# Antibody replacements against a winged helix-turn-helix protein

The target is a winged helix-turn-helix domain-containing protein from unclassified Candidatus Omnitrophota.

Target sequence: MITEIGIVAGDIWHYLDQHKTSTLSELVKGTDRNRNVILMSLGWLAREGHVILEDLGNDYRITLRF

Starting Fv, with heavy (HC) and light (LC) chains each numbered sequentially: VH: QVQLQESGPGLVKPSETLSLTCTVSGGSISSSGVRWGWIRQPPGKGLEWIGSITSSGNTYYNPSLKSRVTISVDTSKNQFSLKMNSMTAADTAVYYCARIPLRFDSDSGRLYPNLIDYWGQGTLVTVSS VL: QSALTQPPSVSGAPGQRVAISCTGSSAFNIGDNYVHWYQQLPRTAPKLLIYGSDRRASGVPDRFSGSQSGTSASLVITGLQPEDEADYFCQSADSSLKRIVFGTGTKVTVL

This is the structural model for those sequences.
Amino acid sequence: MITEIGIVAGDIWHYLDQHKTSTLSELVKGTDRNRNVILMSLGWLAREGHVILEDLGNDYRITLRF
Amino acid sequence: QVQLQESGPGLVKPSETLSLTCTVSGGSISSSGVRWGWIRQPPGKGLEWIGSITSSGNTYYNPSLKSRVTISVDTSKNQFSLKMNSMTAADTAVYYCARIPLRFDSDSGRLYPNLIDYWGQGTLVTVSS
Amino acid sequence: QSALTQPPSVSGAPGQRVAISCTGSSAFNIGDNYVHWYQQLPRTAPKLLIYGSDRRASGVPDRFSGSQSGTSASLVITGLQPEDEADYFCQSADSSLKRIVFGTGTKVTVL
């Protein structure tokens, strides 16, 4: 679980670096990863200070912190 | 092992445009999680980050230089480039290209961005009439 | 003005301990951002020494260590050796202005 979260976190970081920003829906689709693992990895990235999550109501906008 | 090499003219006239190219060897410019950067150092002085670029062409520029800097990438040549307009004597410096990876450390379990793990040798650019 | 301030120079005899501070400013408070350290030997490009505030890069002797506390970071060299005579730079990233920032640099002299 932790290793998978770390690997998926790297994939998320790379995706956001290439696209600058994304919604959660776009990120799940674009990485072709399980949504639950994406959410856990985003939580870890946010706790570590790598991403900023903005609540859009029905989705999240995710921005890579520089 | 990844190596970076700067190329371009060593002498630029005032008001003209500097154009430098960095050739990446021993690795791909499209490597996952990597940004490519330009850093300069005036003789006997400190380091200044100019800007960075991803292999998809997304750029980040030092706000103090942004108005006159363009960084570009050519993935087919495994190269990235710097153009800096309106050069003055204050721009005389050694110019370095740099690799800026996302580093995973298995002991800490953390991702570390914005470090520079490989530097080019540097090329001196003198601005003189 | 520099976002990160270091002492201009520090010195020590062989075998001694020296410490180099890297301090934020009103222009940039380090906060939760990592600090990286580079060694620049005379007439050479800088080389990564410490990343993530306290992780040694590959091949770096364990006499080099880094730490971060509050608004500052520190590089410590124990068992100072003649080959440690170089310029040392700290570096961080300012997320709000989307920029990489370097410290002012410290010349280490071995007496």

All structures and binding outcomes here are predictions from modelled interfaces, not measurements.

## The target's C-terminus and the HC CDR3 loop

The first mutant is LC Ser95Tyr, in CDR3, where the serine lies against target Arg65 and hydrogen bonds to it. The replacement is predicted to be advantageous, and this mutant becomes the reference, the best design so far and the basis for further replacements.

Tyrosine gives up the hydrogen bond but rests on both Arg65 and Phe66 of the target, so its ring probably helps by covering more of the C-terminus. Contacts also appear elsewhere, including a hydrogen bond from LC Tyr34 to target Glu48.

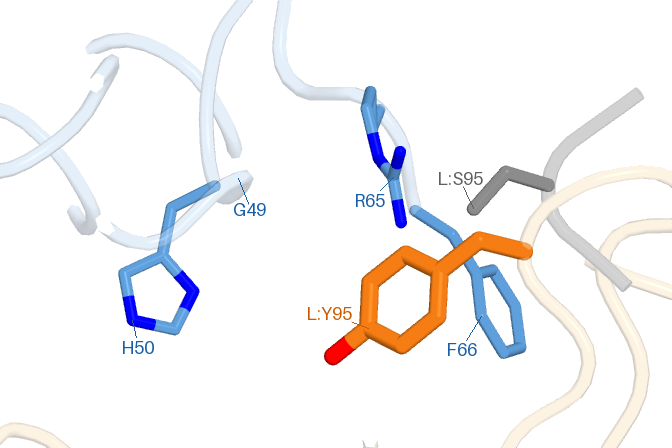
LC Ser95Tyr beside target Arg65 and Phe66, with the old side chain gray, the new one orange and target residues blue. In every panel, a dashed line is a polar contact in that particular model; the text follows the consensus of the predictions, so the two can differ.

HC Arg110Ser and HC Leu111Arg come together in CDR3. The original arginine touches target Trp44 and forms a salt bridge with Glu48, while the leucine sits against target Ala9, Gly10 and Trp44. The pair is predicted to be severely damaging and is dropped.

HC Ser110 hydrogen bonds to target Glu48, and HC Arg111 to the backbone of target Gly6, but the salt bridge and the earlier packing are gone. Putting a charge on a nonpolar patch is a plausible cost, though the two effects cannot be separated.

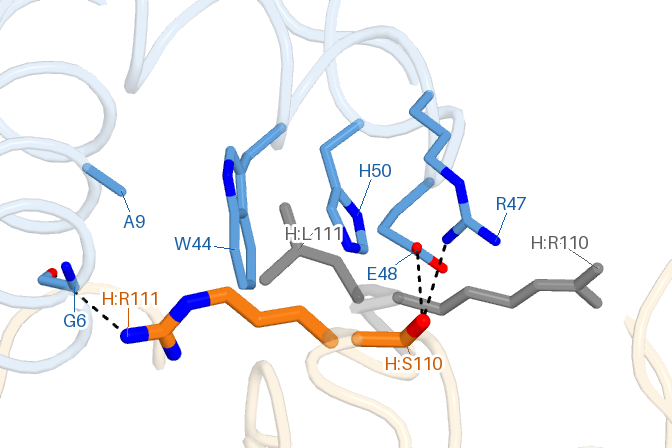
HC Arg110Ser and Leu111Arg near target Gly6, Trp44 and Glu48, with the old binder laid onto the new pose.

LC Ile100Leu alters a CDR3 side chain that touches target Phe66. It is predicted to be tolerated, with no clear change, so the reference keeps isoleucine. Leucine meets the same ring, suggesting that either branching pattern supplies the hydrophobic contact.

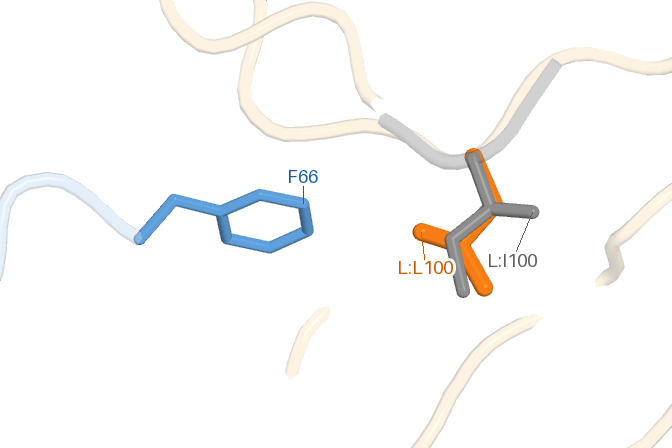
LC Ile100Leu next to target Phe66.

## HC CDR2 and target Asp17 to Lys20

The next mutant combines HC Thr54Tyr with HC Asn58Gln. The threonine only grazes target Asp17 and Gln18, while the asparagine hydrogen bonds to the backbone of target Asp17 and leans on Lys20. In the prediction this is highly damaging, and neither replacement is kept.

The model finds no reliable binding arrangement, so there are no new contacts to interpret. Both side chains grow, which might crowd the loop or misplace the amide, but that is conjecture.

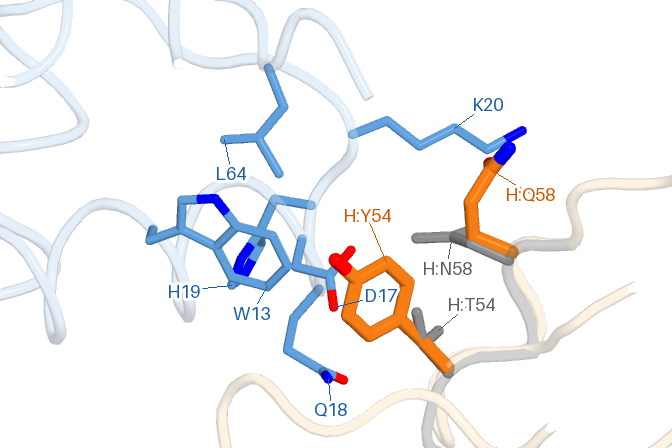
HC Thr54Tyr and Asn58Gln laid onto the earlier design's pose, near target Asp17, Gln18 and Lys20.

## The CDR3 loops at target Glu48 and Phe66

HC Arg110Asp is paired with LC Tyr95Gln. The arginine contacts target Trp44 and pairs with Glu48, and the tyrosine covers target Arg65 and Phe66. The predicted effect is damaging, leaving the reference as it is.

HC Asp110 puts a negative charge close to target Glu48, making repulsion a likely contributor. LC Gln95 still touches both C-terminal residues and adds a hydrogen bond to the Phe66 backbone, although losing the ring may also matter.

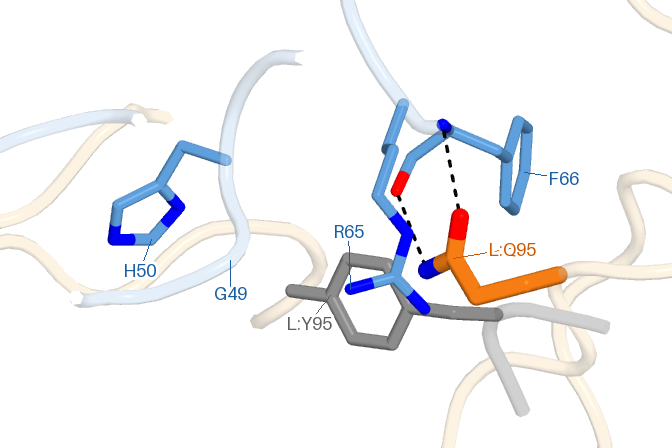
LC Tyr95Gln beside target Arg65 and Phe66.

## HC CDR1 at target Trp13 and His14

HC Gly33Asn adds a side chain where glycine offers just a backbone hydrogen bond to target His14. This is predicted to be advantageous and joins the reference.

Asparagine retains that bond, adds one to the backbone of target His14 and settles against Trp13. A small amide seems to suit the available space beside this helix. The salt bridge from HC Arg110 to target Glu48 disappears in this model, so a design can improve without it.

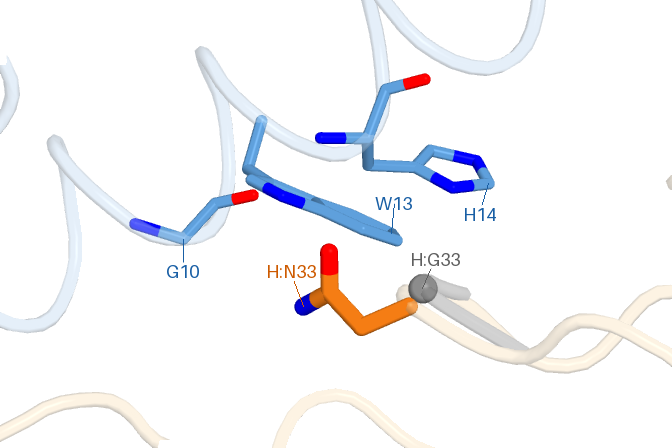
HC Gly33Asn with target Gly10, Trp13 and His14.

## CDR3 contacts at target Arg65 and His50

LC Lys98Glu reverses the charge of a CDR3 residue that hydrogen bonds to the backbone of target Arg65 and lies along Phe66. The reversal is predicted to be tolerated but brings no gain, and lysine stays.

Glutamate keeps the packing and loses the hydrogen bond, while HC Asn114 gains one to the backbone of target Phe66. The side chain's carbon stem may matter more here than its charge.

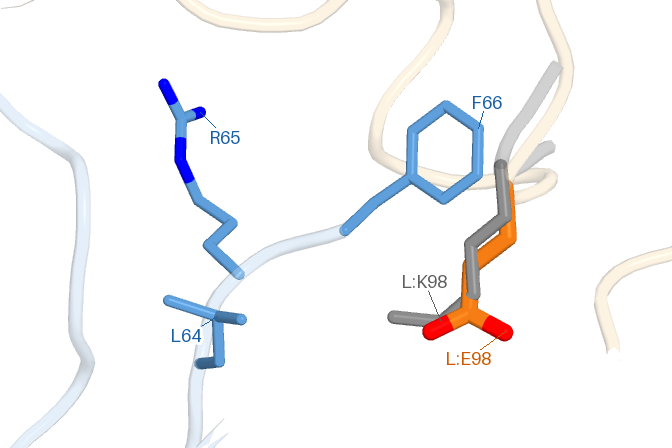
LC Lys98Glu near target Leu64, Arg65 and Phe66.

HC Leu111Ile changes a residue that, in the current reference, rests on target His50 and bonds to it through its own backbone. The prediction is that this is damaging, so leucine remains.

The isoleucine backbone hydrogen bonds to target Glu48 and His50, but the packing against His50 is lost. Branching closer to the main chain probably fits this site less well, even though size and hydrophobicity hardly change.

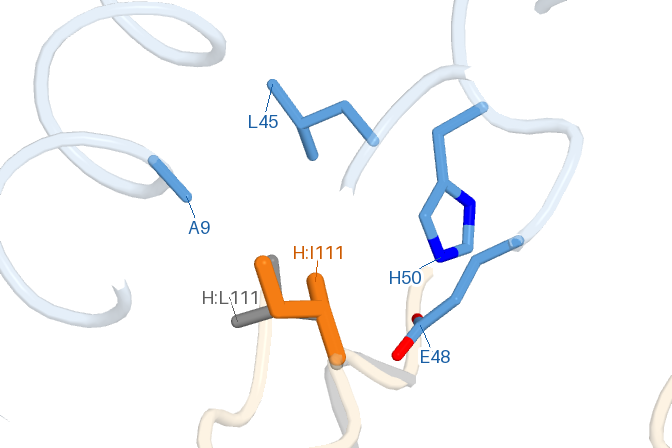
HC Leu111Ile among target Ala9, Leu45, Glu48 and His50.

## The target helix from Gly6 to His14

HC Ser32Arg, in CDR1, arrives with HC Leu111Tyr. The serine touches only target His14, and the leucine has its packing and backbone bond at target His50. Together they are predicted to be advantageous, and both are carried forward.

HC Arg32 stretches along target Gly10, Asp11 and His14, forming a salt bridge with Asp11 and a hydrogen bond to the Ile7 backbone. HC Tyr111 keeps the backbone bond to target His50, covers Gly10 and Trp44, and hydrogen bonds to the Gly6 backbone. Glycines leave a helix surface open, which may let long side chains lie close to it. Neither replacement can take the credit alone.

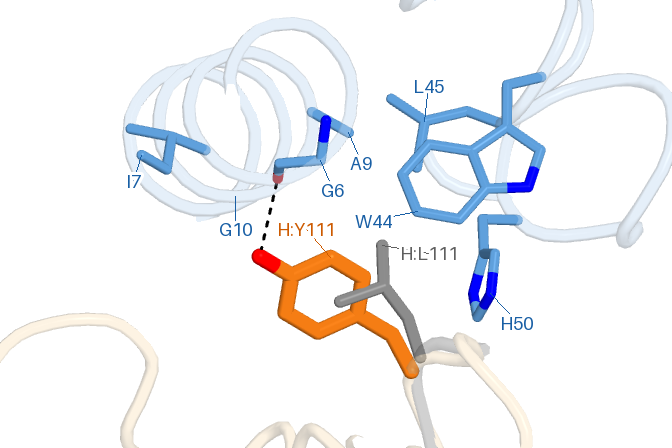
HC Leu111Tyr with target Gly6, Gly10, Trp44 and His50.

## The light-chain edge

LC Tyr34Trp, in CDR1, is combined with LC Tyr95Glu. The first tyrosine now only brushes target Glu48, while the second spans target Arg65 and Phe66. This mutant is predicted to be damaging and is set aside.

The tryptophan makes no consistent target contact. The glutamate touches target Arg65 and bonds to the Phe66 backbone, but no longer packs against that residue or forms a salt bridge in exchange. Reduced coverage of Phe66 could explain the result, though the tryptophan may contribute.

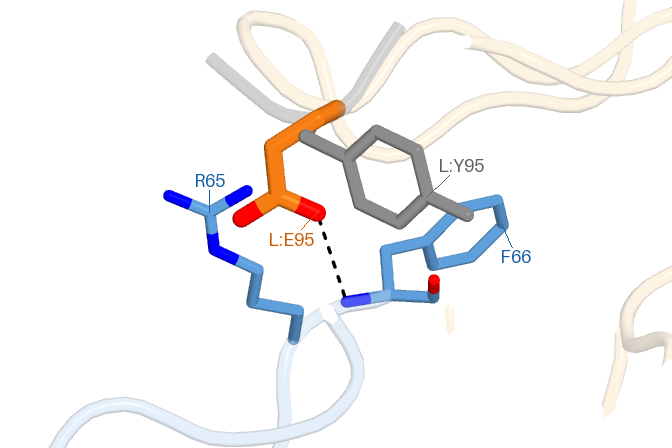
LC Tyr95Glu beside target Arg65 and Phe66.

## Around target Trp13 and Asp17

HC Arg35Gly removes a CDR1 side chain that lies on target Trp13, forms a salt bridge with Asp17 and hydrogen bonds to the Phe66 backbone. It is predicted to be severely damaging, and arginine is retained.

The antibody can no longer be placed on the target with confidence. The arginine probably acts as an anchor joining the target's helix and C-terminus, and glycine may also loosen the loop.

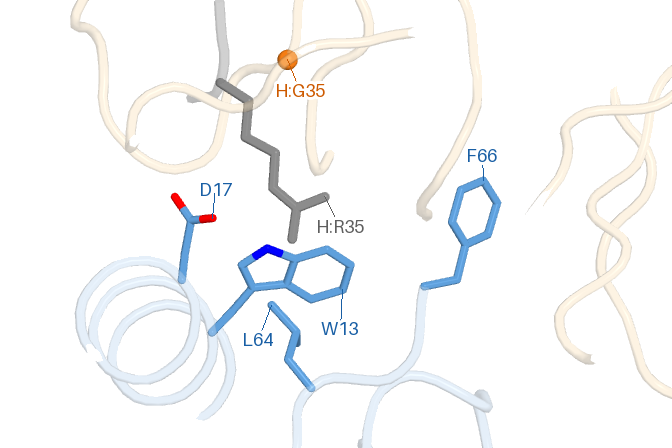
HC Arg35Gly with target Trp13, Asp17 and Phe66.

HC Ser55Asp and HC Leu102Phe change a CDR2 hydrogen bond partner of target Gln18 and a CDR3 contact with target Trp13. The combination is tolerated in the prediction, roughly level with the reference, and is not adopted.

Aspartate preserves the bond to target Gln18, and phenylalanine reaches target His50 as well as Trp13. However, HC Arg32 loses its packing against target Gly10 and Asp11, so gains and losses may cancel.

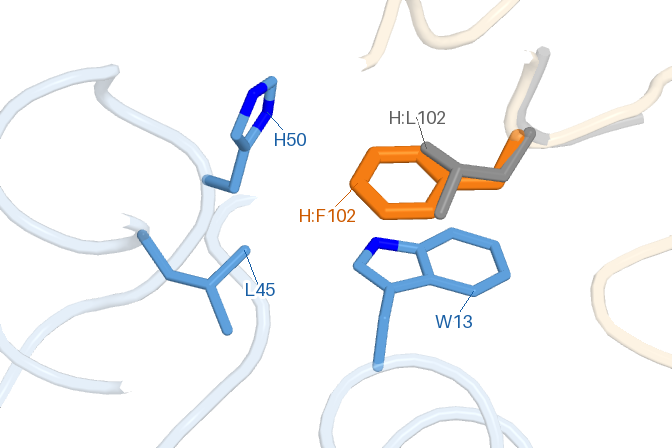
HC Leu102Phe near target Trp13, Leu45 and His50.

## Both chains around target Phe66

HC Asn114Asp is tried with LC Arg99Lys, both in CDR3 loops. The asparagine sits against target Phe66, which the arginine scarcely reaches. The pair is predicted to be damaging, and the reference stands.

Both new residues make much the same contacts as the old ones, so these do not explain the loss. LC Ile100 does lose contact with target Phe66, and an added negative charge near the target's terminal carboxylate could be unfavorable.

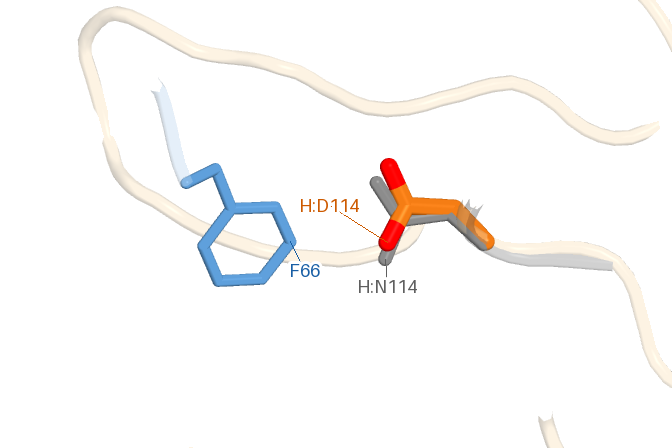
HC Asn114Asp next to target Phe66.

## HC contacts at target Asp17 and Trp44

HC Arg35Asn accompanies HC Tyr111His. The arginine links target Trp13, Asp17 and Phe66, while the tyrosine covers target Gly10 and Trp44 and bonds to Gly6 and His50. The predicted outcome is strongly damaging, and both are discarded.

HC Asn35 has no stable contact with the target. HC His111 keeps the bonds to target Gly6 and His50 and adds bonds to Glu48, but loses the tyrosine's packing. Given the glycine result at HC position 35, losing arginine is probably a major cause, with histidine's share unknown.

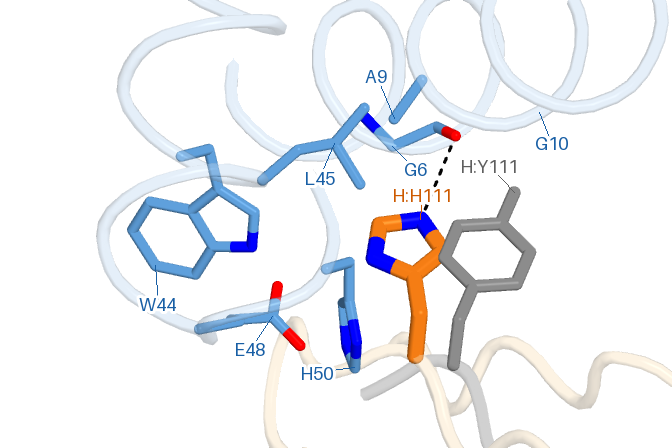
HC Tyr111His among target Gly6, Trp44, Glu48 and His50.

## The light-chain tyrosines

LC Tyr95His replaces the ring lying across target Arg65 and Phe66. This is predicted to be damaging, so tyrosine stays.

Histidine touches and hydrogen bonds to target Arg65 but misses Phe66, just as the starting serine does. HC Arg35 and LC Lys98 also lose their bonds to the target's C-terminal backbone. As a single replacement, it supports the inference that covering Phe66 is worth more than a hydrogen bond to Arg65.

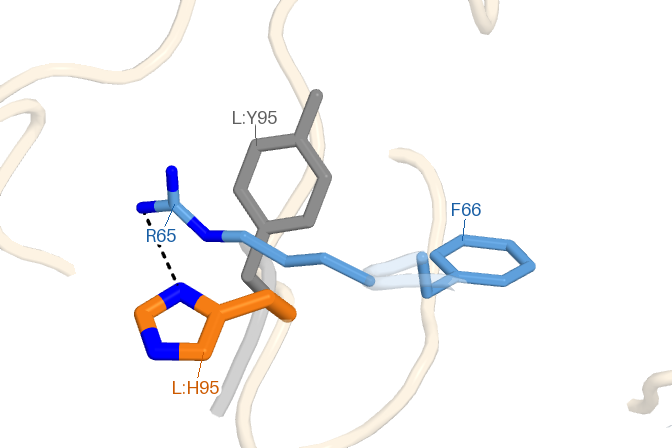
LC Tyr95His beside target Arg65 and Phe66.

LC Tyr34Asn shortens the CDR1 residue that skims target Glu48. The change is predicted to be tolerated and essentially neutral, and the reference is unchanged. Asparagine finds no lasting target contact, suggesting that this position contributes little.

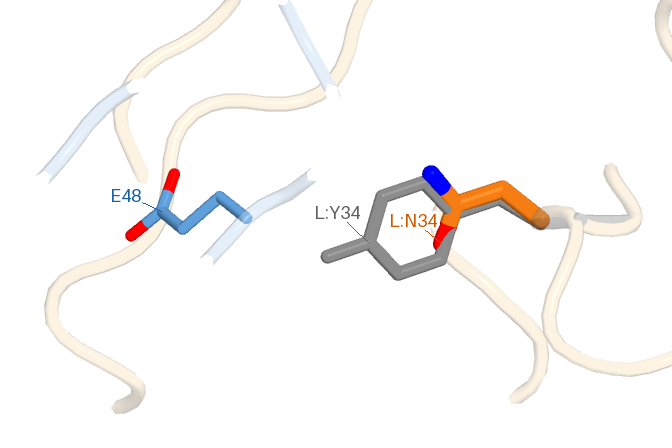
LC Tyr34Asn near target Glu48.

## The whole interface

The best design carries LC Ser95Tyr with HC Ser32Arg, Gly33Asn and Leu111Tyr, a set predicted to be highly advantageous over the start.

Its sequence is: VH: QVQLQESGPGLVKPSETLSLTCTVSGGSISSRNVRWGWIRQPPGKGLEWIGSITSSGNTYYNPSLKSRVTISVDTSKNQFSLKMNSMTAADTAVYYCARIPLRFDSDSGRYYPNLIDYWGQGTLVTVSS VL: QSALTQPPSVSGAPGQRVAISCTGSSAFNIGDNYVHWYQQLPRTAPKLLIYGSDRRASGVPDRFSGSQSGTSASLVITGLQPEDEADYFCQSADYSLKRIVFGTGTKVTVL

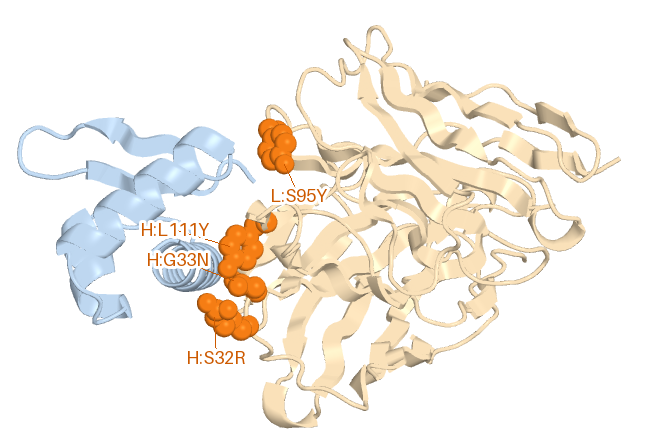
The final complex, with the target pale blue, the binder pale orange and side chains that differ from the start as orange spheres.

The predictions favor a binder that holds both the target's Gly6 to Gln18 helix and its C-terminus. Along the helix, they favor arginine at HC 35 for target Trp13 and Asp17, and asparagine at HC 33 for target Trp13 and His14. Arginine at HC 32, facing target Asp11, and tyrosine at HC 111, over target Gly10 and Trp44, are supported as a pair. Around target Phe66 they favor broad packing, with tyrosine at LC 95 and an aliphatic residue at LC 100, while LC 34 and LC 98 allow some variation.

The clearest things to avoid, by these predictions, are removing HC Arg35, placing isoleucine at HC 111 and shrinking LC 95 so that it misses target Phe66. Paired replacements argue, less conclusively, against acidic residues at HC 110 or 114, a positive charge at HC 111 and larger side chains at HC 54 and 58.